The target is cytochrome b5 from Clostridium.

Target sequence: MDKKSFLEERYCEINKLKNMLQTYPKEYCSTIIKVMESVCEDITSYLNKGKSKKDKKMRSTDNVFTKEQLSEYDGQNRNKIYIAVDGIVYDVTDKDTWSGGRHYGVAAGKDLTNYFNNCHKNQRDILNKLEIVGRLVD

Starting nanobody (VHH), numbered sequentially rather than by an antibody scheme: QVQLVESGGGLVQPGGSLRLSCVDSRSTFKSAMKNWYRQAPGKERELVAALFFRGFALYADSVKGRFTISRDNAKNTVYLQMRDLKPEDTAVYYCNLDHLFSGDPDPWGQGTQVTVSS

Predicted starting complex, target first:
């Protein structure tokens, strides 16, 4: 399993466990946290074998969103539902699978690059059908 | 949509044992979170046991030490081994797996009835 595929699977696991923390009774939280710690340990061990470091540059473009601005488009604070993937902000308001601002427990209004690429591996054709509304800056 | 079929239920005396099972042949079985739920008459469905993809198990307090969730990845089967059964365990038991890739949640199956009475 290559490095990107390994990390993508770990992020998918973390996201599912995070959703379980929000929906499962409180008495189960300690076990869920132990599983999350196990995932994090694997990530740490994997990254210690790989020595790559990445730097990202900020850039400004027209129709830009900060993470704070994007968070308003979650179907709760505003009636539009947006997600960001690979720095591009998409409008998913009219997609039934995002009704109410959620997709299988994953909230809209966030940068979902890792979730989308991990859990929907190489499915960029889905993104081609969505309206682009801007770019995410950090 | 996939509707799983639970099996292994039945009538048993207090202190007895049963092993429930269900099969999910989807290719993502190994990475799925495996759950057993139960619903007694007039009560809400409750989580009984969950098996995370790393082998961590989670149990309702009422069944800890008596029930064991497990799986056989080669047979795509999840199990619930129930020991020291009590009348309070009487319920319909449901298998439900949460696969990591997209799709709507699976519908509930018919379940398998477990009845504990003397």
């Amino acid at each position: 399993m290559d490095k990107k595929s390994f990390l993508e699977e770990r992020y998918c696991e973390i996201n599912k466990l995070k959703n379980m923390l929000q929906t499962y009774p409180k008495e189960y939280c300690s076990t869920i946290i132990k599983v999350m710690e196990s995932v994090c340990e694997d990530i740490t061990s994997y990254l210690n074998k790989g020595k790559s470091k990445k730097d990202k540059k900020m850039r400004s473009t027209d129709n830009v969103f900060t993470k704070e601005q994007l968070s308003e488009y979650d179907g709760q604070n505003r009636n539009k539902i947006y997600i960001a993937v690979d720095g591009i902000v998409y409008d998913v308001t009219d997609k039934d699978t995002w009704s109410g601002g959620r997709h299988y427990g994953v909230a809209a209004g966030k940068d979902l690059t890792n979730y989308f690429n991990n859990c929907h591996k190489n499915q960029r054709d889905i993104l081609n059908k969505l309206e682009i509304v801007g770019r995410l800056v950090d | 949509q996939v509707q799983l079929v639970e099996s292994g239920g039945g009538l048993v005396q207090p202190g007895g044992s049963l092993r429930l099972s269900c099969v999910d042949s989807r290719s993502t079985f190994k990475s799925a979170m495996k759950n057993w739920y139960r619903q007694a008459p007039g009560k809400e469905r409750e989580l009984v046991a969950a098996l995370f993809f790393r082998g961590f198990a989670l149990y309702a307090d009422s069944v800890k030490g008596r029930f064991t969730i497990s799986r056989d990845n080669a047979k795509n089967t999840v199990y619930l081994q129930m020991r020291d059964l009590k009348p309070e365990d009487t319920a319909v038991y449901y298998c439900n797996l949460d696969h990591l890739f997209s799709g709507d949640p699976d519908p509930w199956g018919q379940g398998t009835q477990v009845t504990v009475s003397s």

All structures and binding outcomes are predictions from modelled complexes, not measurements.

## Candidate 1: A50V

A50V, in the binder's CDR2, leaves predicted binding essentially unchanged. Valine adds a little hydrophobic bulk, but neither this candidate nor the starting design docks reliably, so no contacts can be compared. The replacement is not kept.

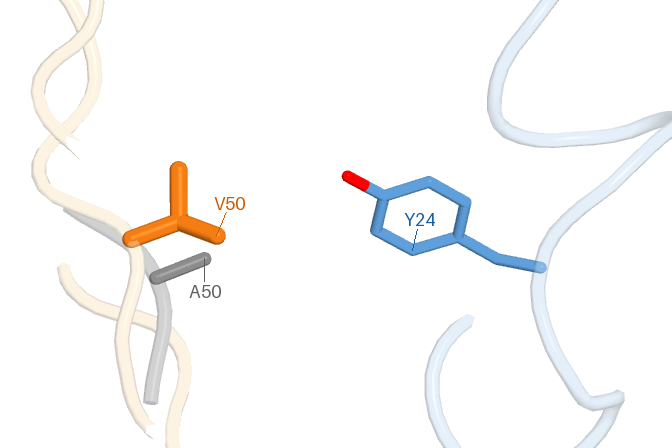
A50V near target Y24, with the old side chain in gray, the new one in orange and the target in blue. Each close-up shows one of several predicted models, with close polar atoms joined by dashes; the text counts only contacts that most of the models share.

## Candidate 2: F53Y/R54F/Y59F

F53Y/R54F/Y59F underperforms the starting design in silico. It trades a positive charge in CDR2 for another aromatic ring, but without a dependable binding mode the loss has no structural explanation. The starting design is retained.

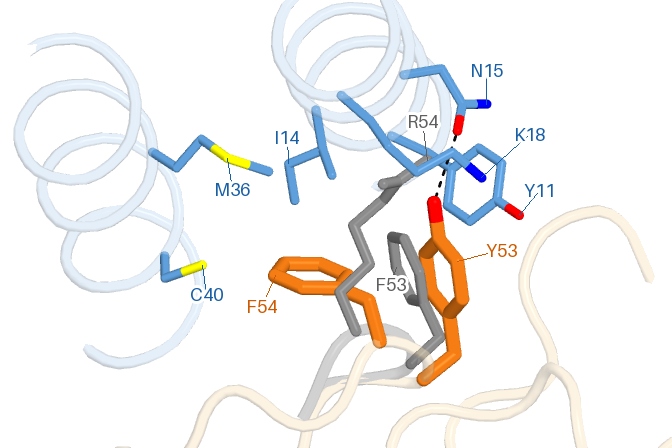
F53Y and R54F with target Y11, I14, N15, K18, M36 and C40.

## Candidate 3: F52N/P105V

F52N/P105V is predicted to weaken binding and is discarded. A CDR2 ring becomes a polar amide and CDR3 loses a rigid proline. The binder's placement remains uncertain, and neither change can be singled out.

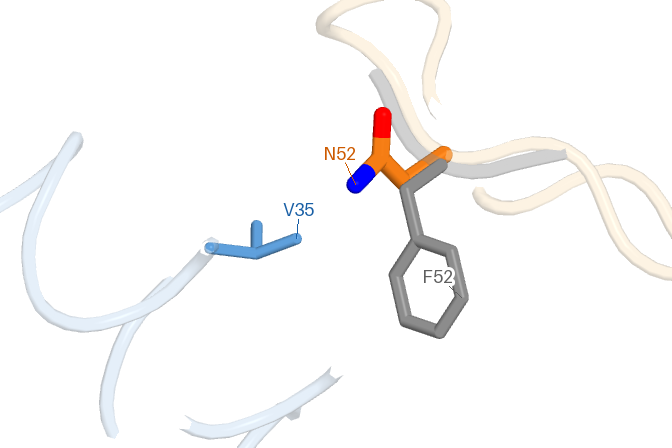
F52N beside target V35.

## Candidate 4: L58T/D98F/S102N

With L58T/D98F/S102N, the modelled interaction is about as strong as before. These changes to CDR2 and CDR3 produce no well-defined complex, and none is carried forward.

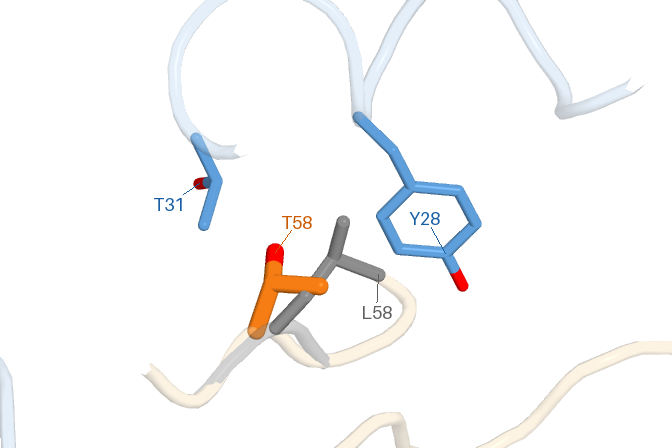
L58T beside target Y28 and T31.

## Candidate 5: R54K

R54K makes no appreciable difference in silico. Lysine preserves the positive charge at this CDR2 position, and the binding mode is still unresolved. The starting design stays in place.

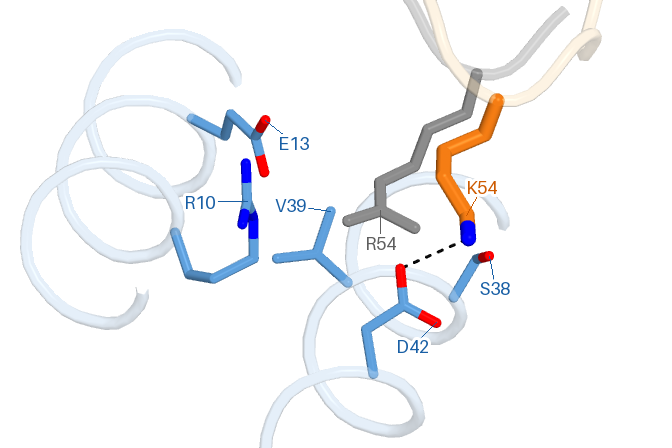
R54K with target R10, E13, S38, V39 and D42.

## Candidate 6: F53K

F53K is predicted to stabilize the complex and becomes the best design so far. The binder now docks in a defined way, with its F52 against target L17, M20 and V35 and its R54 forming salt bridges to target E13 and D42. The new lysine itself lies near target R10, a like charge, so its own contacts do not explain the gain.

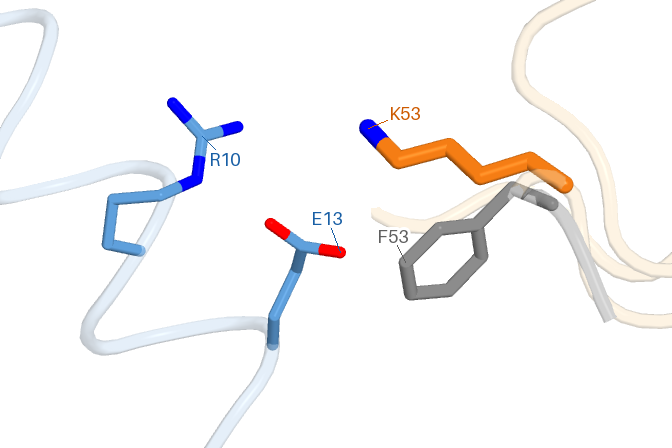
F53K with target R10 and E13.

## Candidate 7: F52Y/F56Y/A57T

F52Y/F56Y/A57T is predicted to destabilize the complex and is dropped. Beforehand, binder F52 rests on target L17, M20 and V35, F56 lies along K34, V35, S38 and N79, and A57 grazes T31. Afterwards, the docking is no longer reliable. Each replacement adds a hydroxyl, which may be costly against a largely nonpolar surface.

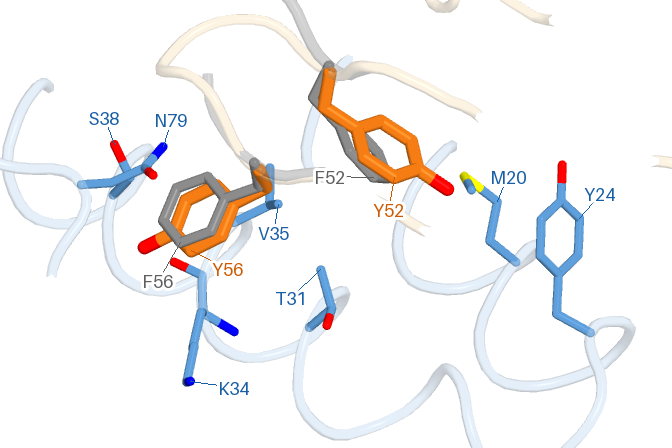
F52Y and F56Y with target M20, Y24, T31, K34, V35, S38 and N79.

## Candidate 8: R54K/L58A

R54K/L58A outperforms the best design so far in silico, and both replacements are kept. Binder K54 retains the arginine's salt bridge to target D42 and hydrogen bond to S38, giving up E13 and V39 but escaping the like charge of R10. The smaller A58 still meets target Y28 and T31.

The binder shifts, bringing its M33 against target K16 and L17 and adding a backbone hydrogen bond between its L47 and target Y28. Less repulsion and a closer fit may both contribute. R54K alone was neutral, though in the starting background.

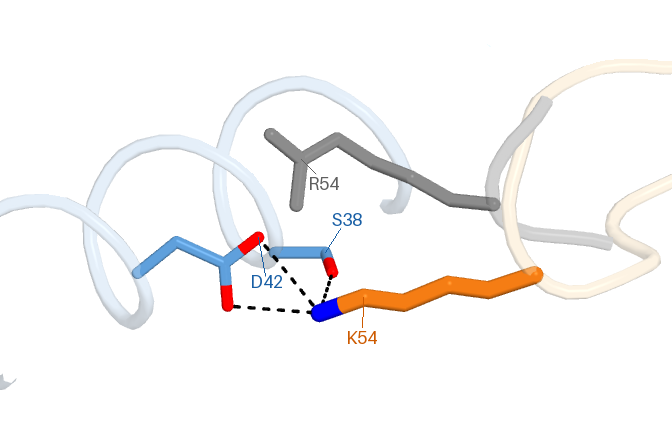
R54K with target S38 and D42.

## Candidate 9: A50L/Y59F

A50L/Y59F neither strengthens nor weakens predicted binding, and is not kept. Binder L50 reaches target Y24 as well as Y28, while position 59 only brushes E27 and Y28 with either ring. As the binder moves, its M33 loses target K16 and L17 and its F52 loses I32, possibly cancelling the gain.

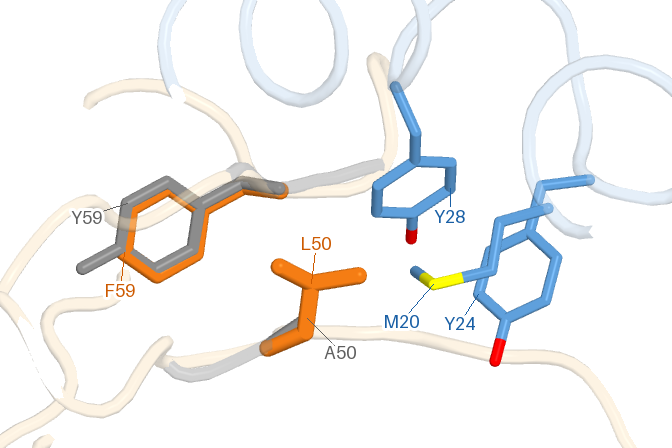
A50L and Y59F with target M20, Y24 and Y28.

## Candidate 10: A50V/K53R

The modelled interaction gets stronger with A50V/K53R, which becomes the best design so far. Binder V50 meets target Y28, as alanine did. R53 keeps the salt bridge that K53 had by now formed with target E13, and its larger end group also lies against E13 and R10, despite the latter's charge. In the shifted complex, binder K54 settles against target S38 and F56 leaves K34. Fuller packing is a plausible cause, but the credit cannot be divided between the replacements.

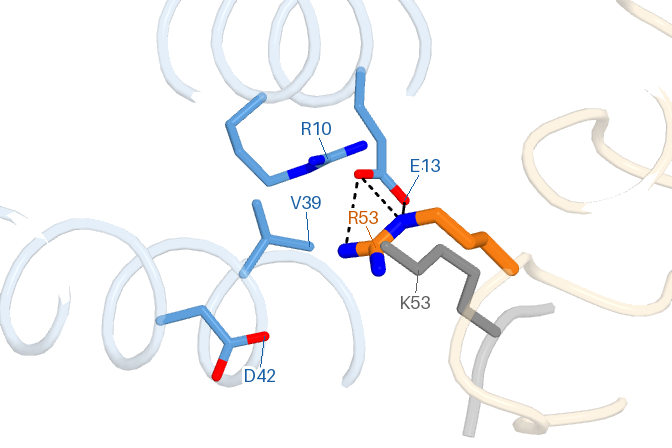
K53R with target R10, E13, V39 and D42.

## Candidate 11: M33S/Y59D/D98M

M33S/Y59D/D98M performs on a par with the best design so far in silico and is not adopted. In CDR1, serine only skims target M20, whereas methionine covered K16 and M20. In CDR3, M98 gives up the aspartate's salt bridge to target K16 but reaches M20, perhaps compensating. Binder position 59 remains peripheral.

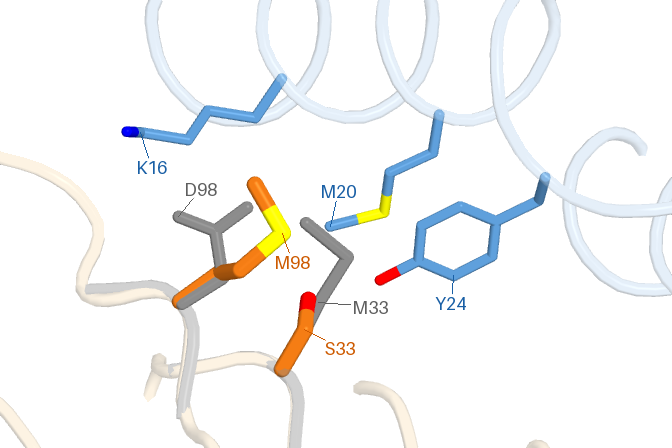
D98M and M33S with target K16, M20 and Y24.

## Candidate 12: S31K

S31K has no clear effect on predicted binding and is left out. The CDR1 serine had no lasting contact, and lysine forms a salt bridge with target E9. However, binder R53 loses its packing against target R10 and E13. Exposed salt bridges often add little, because water competes for both charges.

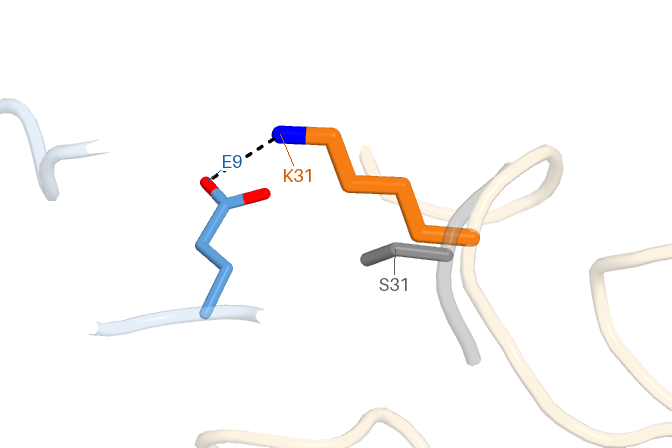
S31K with target E9.

## Candidate 13: F52I

F52I is predicted to weaken binding and is not kept. Isoleucine holds target M20, I32 and V35 but falls short of L17, which the ring reached. Binder R53 trades its packing on target R10 and E13 for V35 and V39, and K54 loses its hydrogen bond to S38. Poorer coverage of L17 may contribute in this background.

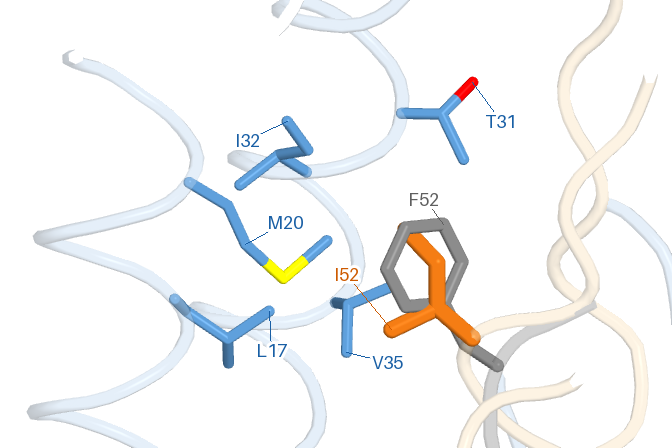
F52I with target L17, M20, T31, I32 and V35.

## Candidate 14: S31K/R53F

Predicted binding holds level with S31K/R53F, so the best design so far stands. Binder K31 again pairs with target E9. F53 forfeits the salt bridge to target E13, but avoids R10 and lies against E13, L17, V35 and V39. In CDR3, L100 loses target E9 and C12, and F101 loses E8. Since S31K alone was neutral, the ring appears to be an even exchange for arginine here.

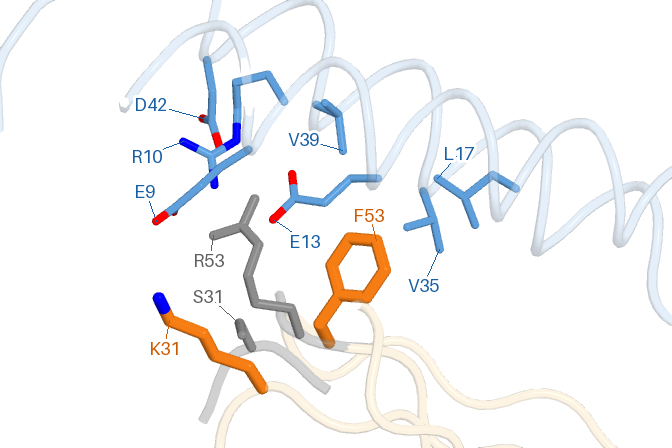
R53F and S31K with target E9, R10, E13, L17, V35, V39 and D42.

## Candidate 15: F52D/L100I

The modelled interaction gets much weaker with F52D/L100I, which is discarded. Binder F52 had covered target L17, M20, I32 and V35, and L100 had lain along E9, C12, E13 and K16. The candidate has no dependable binding mode. Placing a carboxylate on a hydrophobic patch is the likelier cause, although L100I is not tested separately.

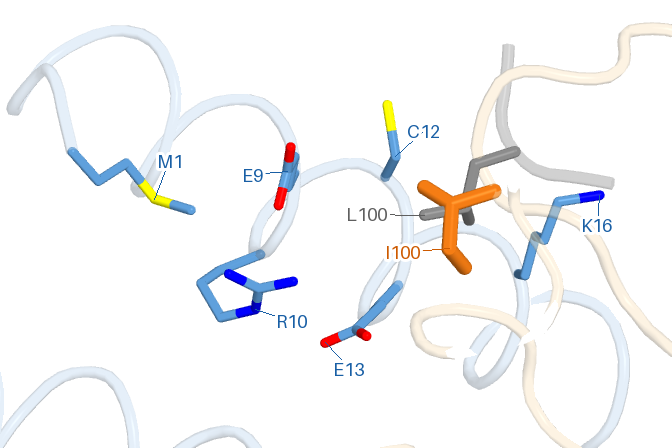
L100I with target E9, R10, C12, E13 and K16.

## Candidate 16: F52L/Y59W

F52L/Y59W leaves the predicted stability of the complex about the same and is not carried forward. Binder L52 keeps target M20 and V35 but loses L17 and I32, while W59 stays at the margin of E27 and Y28. R53 gains contacts with target V35 and S38, much as in candidate 13. The contacts do not show why this pair is tolerated when F52I was not.

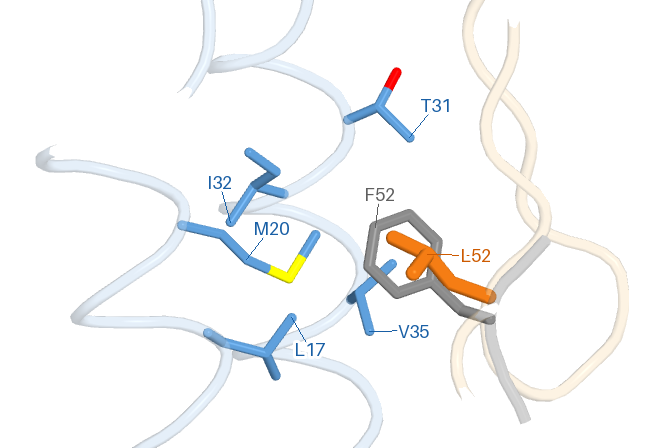
F52L with target L17, M20, T31, I32 and V35.

## Candidate 17: A57L/F101L/S102D

A57L/F101L/S102D underperforms in silico and is dropped. Binder L57 scarcely reaches target T31, like the alanine before it, and position 102 makes no steady contact either way. L101 keeps target E9 and C12 but loses E8. Binder L100 also loses target E9 and C12, and M33 loses K16. A looser hold on this helix, or added negative charge on a loop facing its glutamates, may be responsible.

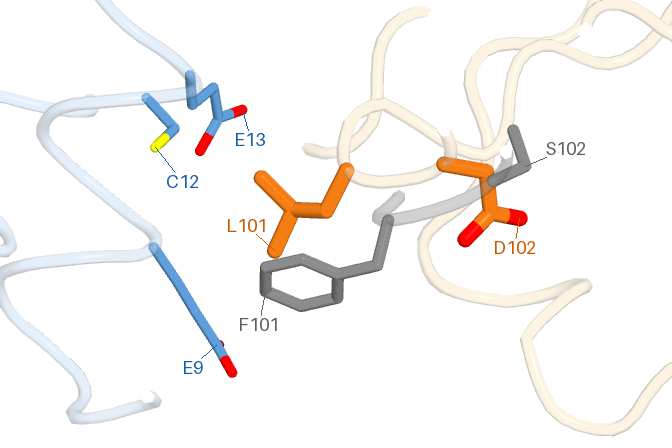
F101L and S102D with target E9, C12 and E13.

## Candidate 18: F52I/R53F/F101S

F52I/R53F/F101S is predicted to strengthen binding, and all three replacements are kept. Binder I52 retains target M20, I32 and V35 and again loses L17, but F53 now covers L17 along with E13 and V35, in place of the arginine's charged contacts. S101 releases target E8, E9 and C12.

The binder repositions: its V50 gains target Y24, F56 regains K34, and D98 forms a hydrogen bond to Y24. F52I was unfavorable alone and R53F appeared neutral, so the two may complement each other, though F101S could also be responsible.

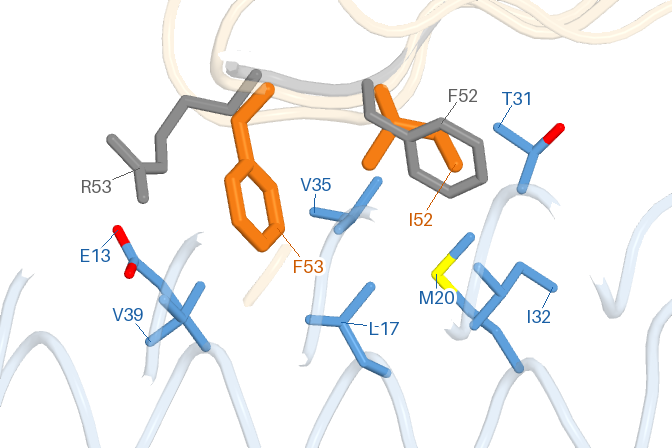
F52I and R53F with target E13, L17, M20, T31, I32, V35 and V39.

## Final design

Candidate 18 is the best overall, with a well-defined modelled interface and far stronger predicted binding than the start. It carries A50V/F52I/R54K/L58A/F101S, and position 53 has returned to its original phenylalanine.

Final sequence: QVQLVESGGGLVQPGGSLRLSCVDSRSTFKSAMKNWYRQAPGKERELVAVLIFKGFAAYADSVKGRFTISRDNAKNTVYLQMRDLKPEDTAVYYCNLDHLSSGDPDPWGQGTQVTVSS

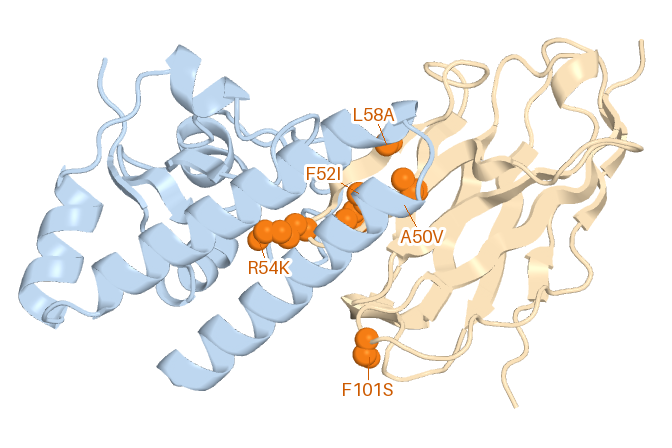
The final complex, with the target in pale blue, the binder in pale orange and side chains that differ from the start as orange spheres.

## What the target favors

The predictions favor a hydrophobic CDR2 over the helical patch formed by target L17, M20, I32 and V35. Binder position 52 suits a nonpolar side chain, either phenylalanine or, with F53 beside it, isoleucine. F56 extends this surface to target K34 and S38. Position 53 depends on context: basic residues serve the intermediate designs, and phenylalanine succeeds only after other positions change.

Compact nonpolar residues, V50 and A58, fit around target Y28, which also forms backbone hydrogen bonds with the binder's framework L47 and A60. Binder N35 and D98 hydrogen-bond to the target's loop residue Y24. At the edges, binder K54 pairs with target D42 and D98 with K16, while M33 and L100 add nonpolar contact around K16, although a combination replacing M33 and D98 is tolerated.

The predictions argue against polar or charged residues at binder position 52, since every combination containing one underperforms. They offer little reason to add a salt bridge at position 31 or vary position 59, and a large side chain at 101 is dispensable in the final design.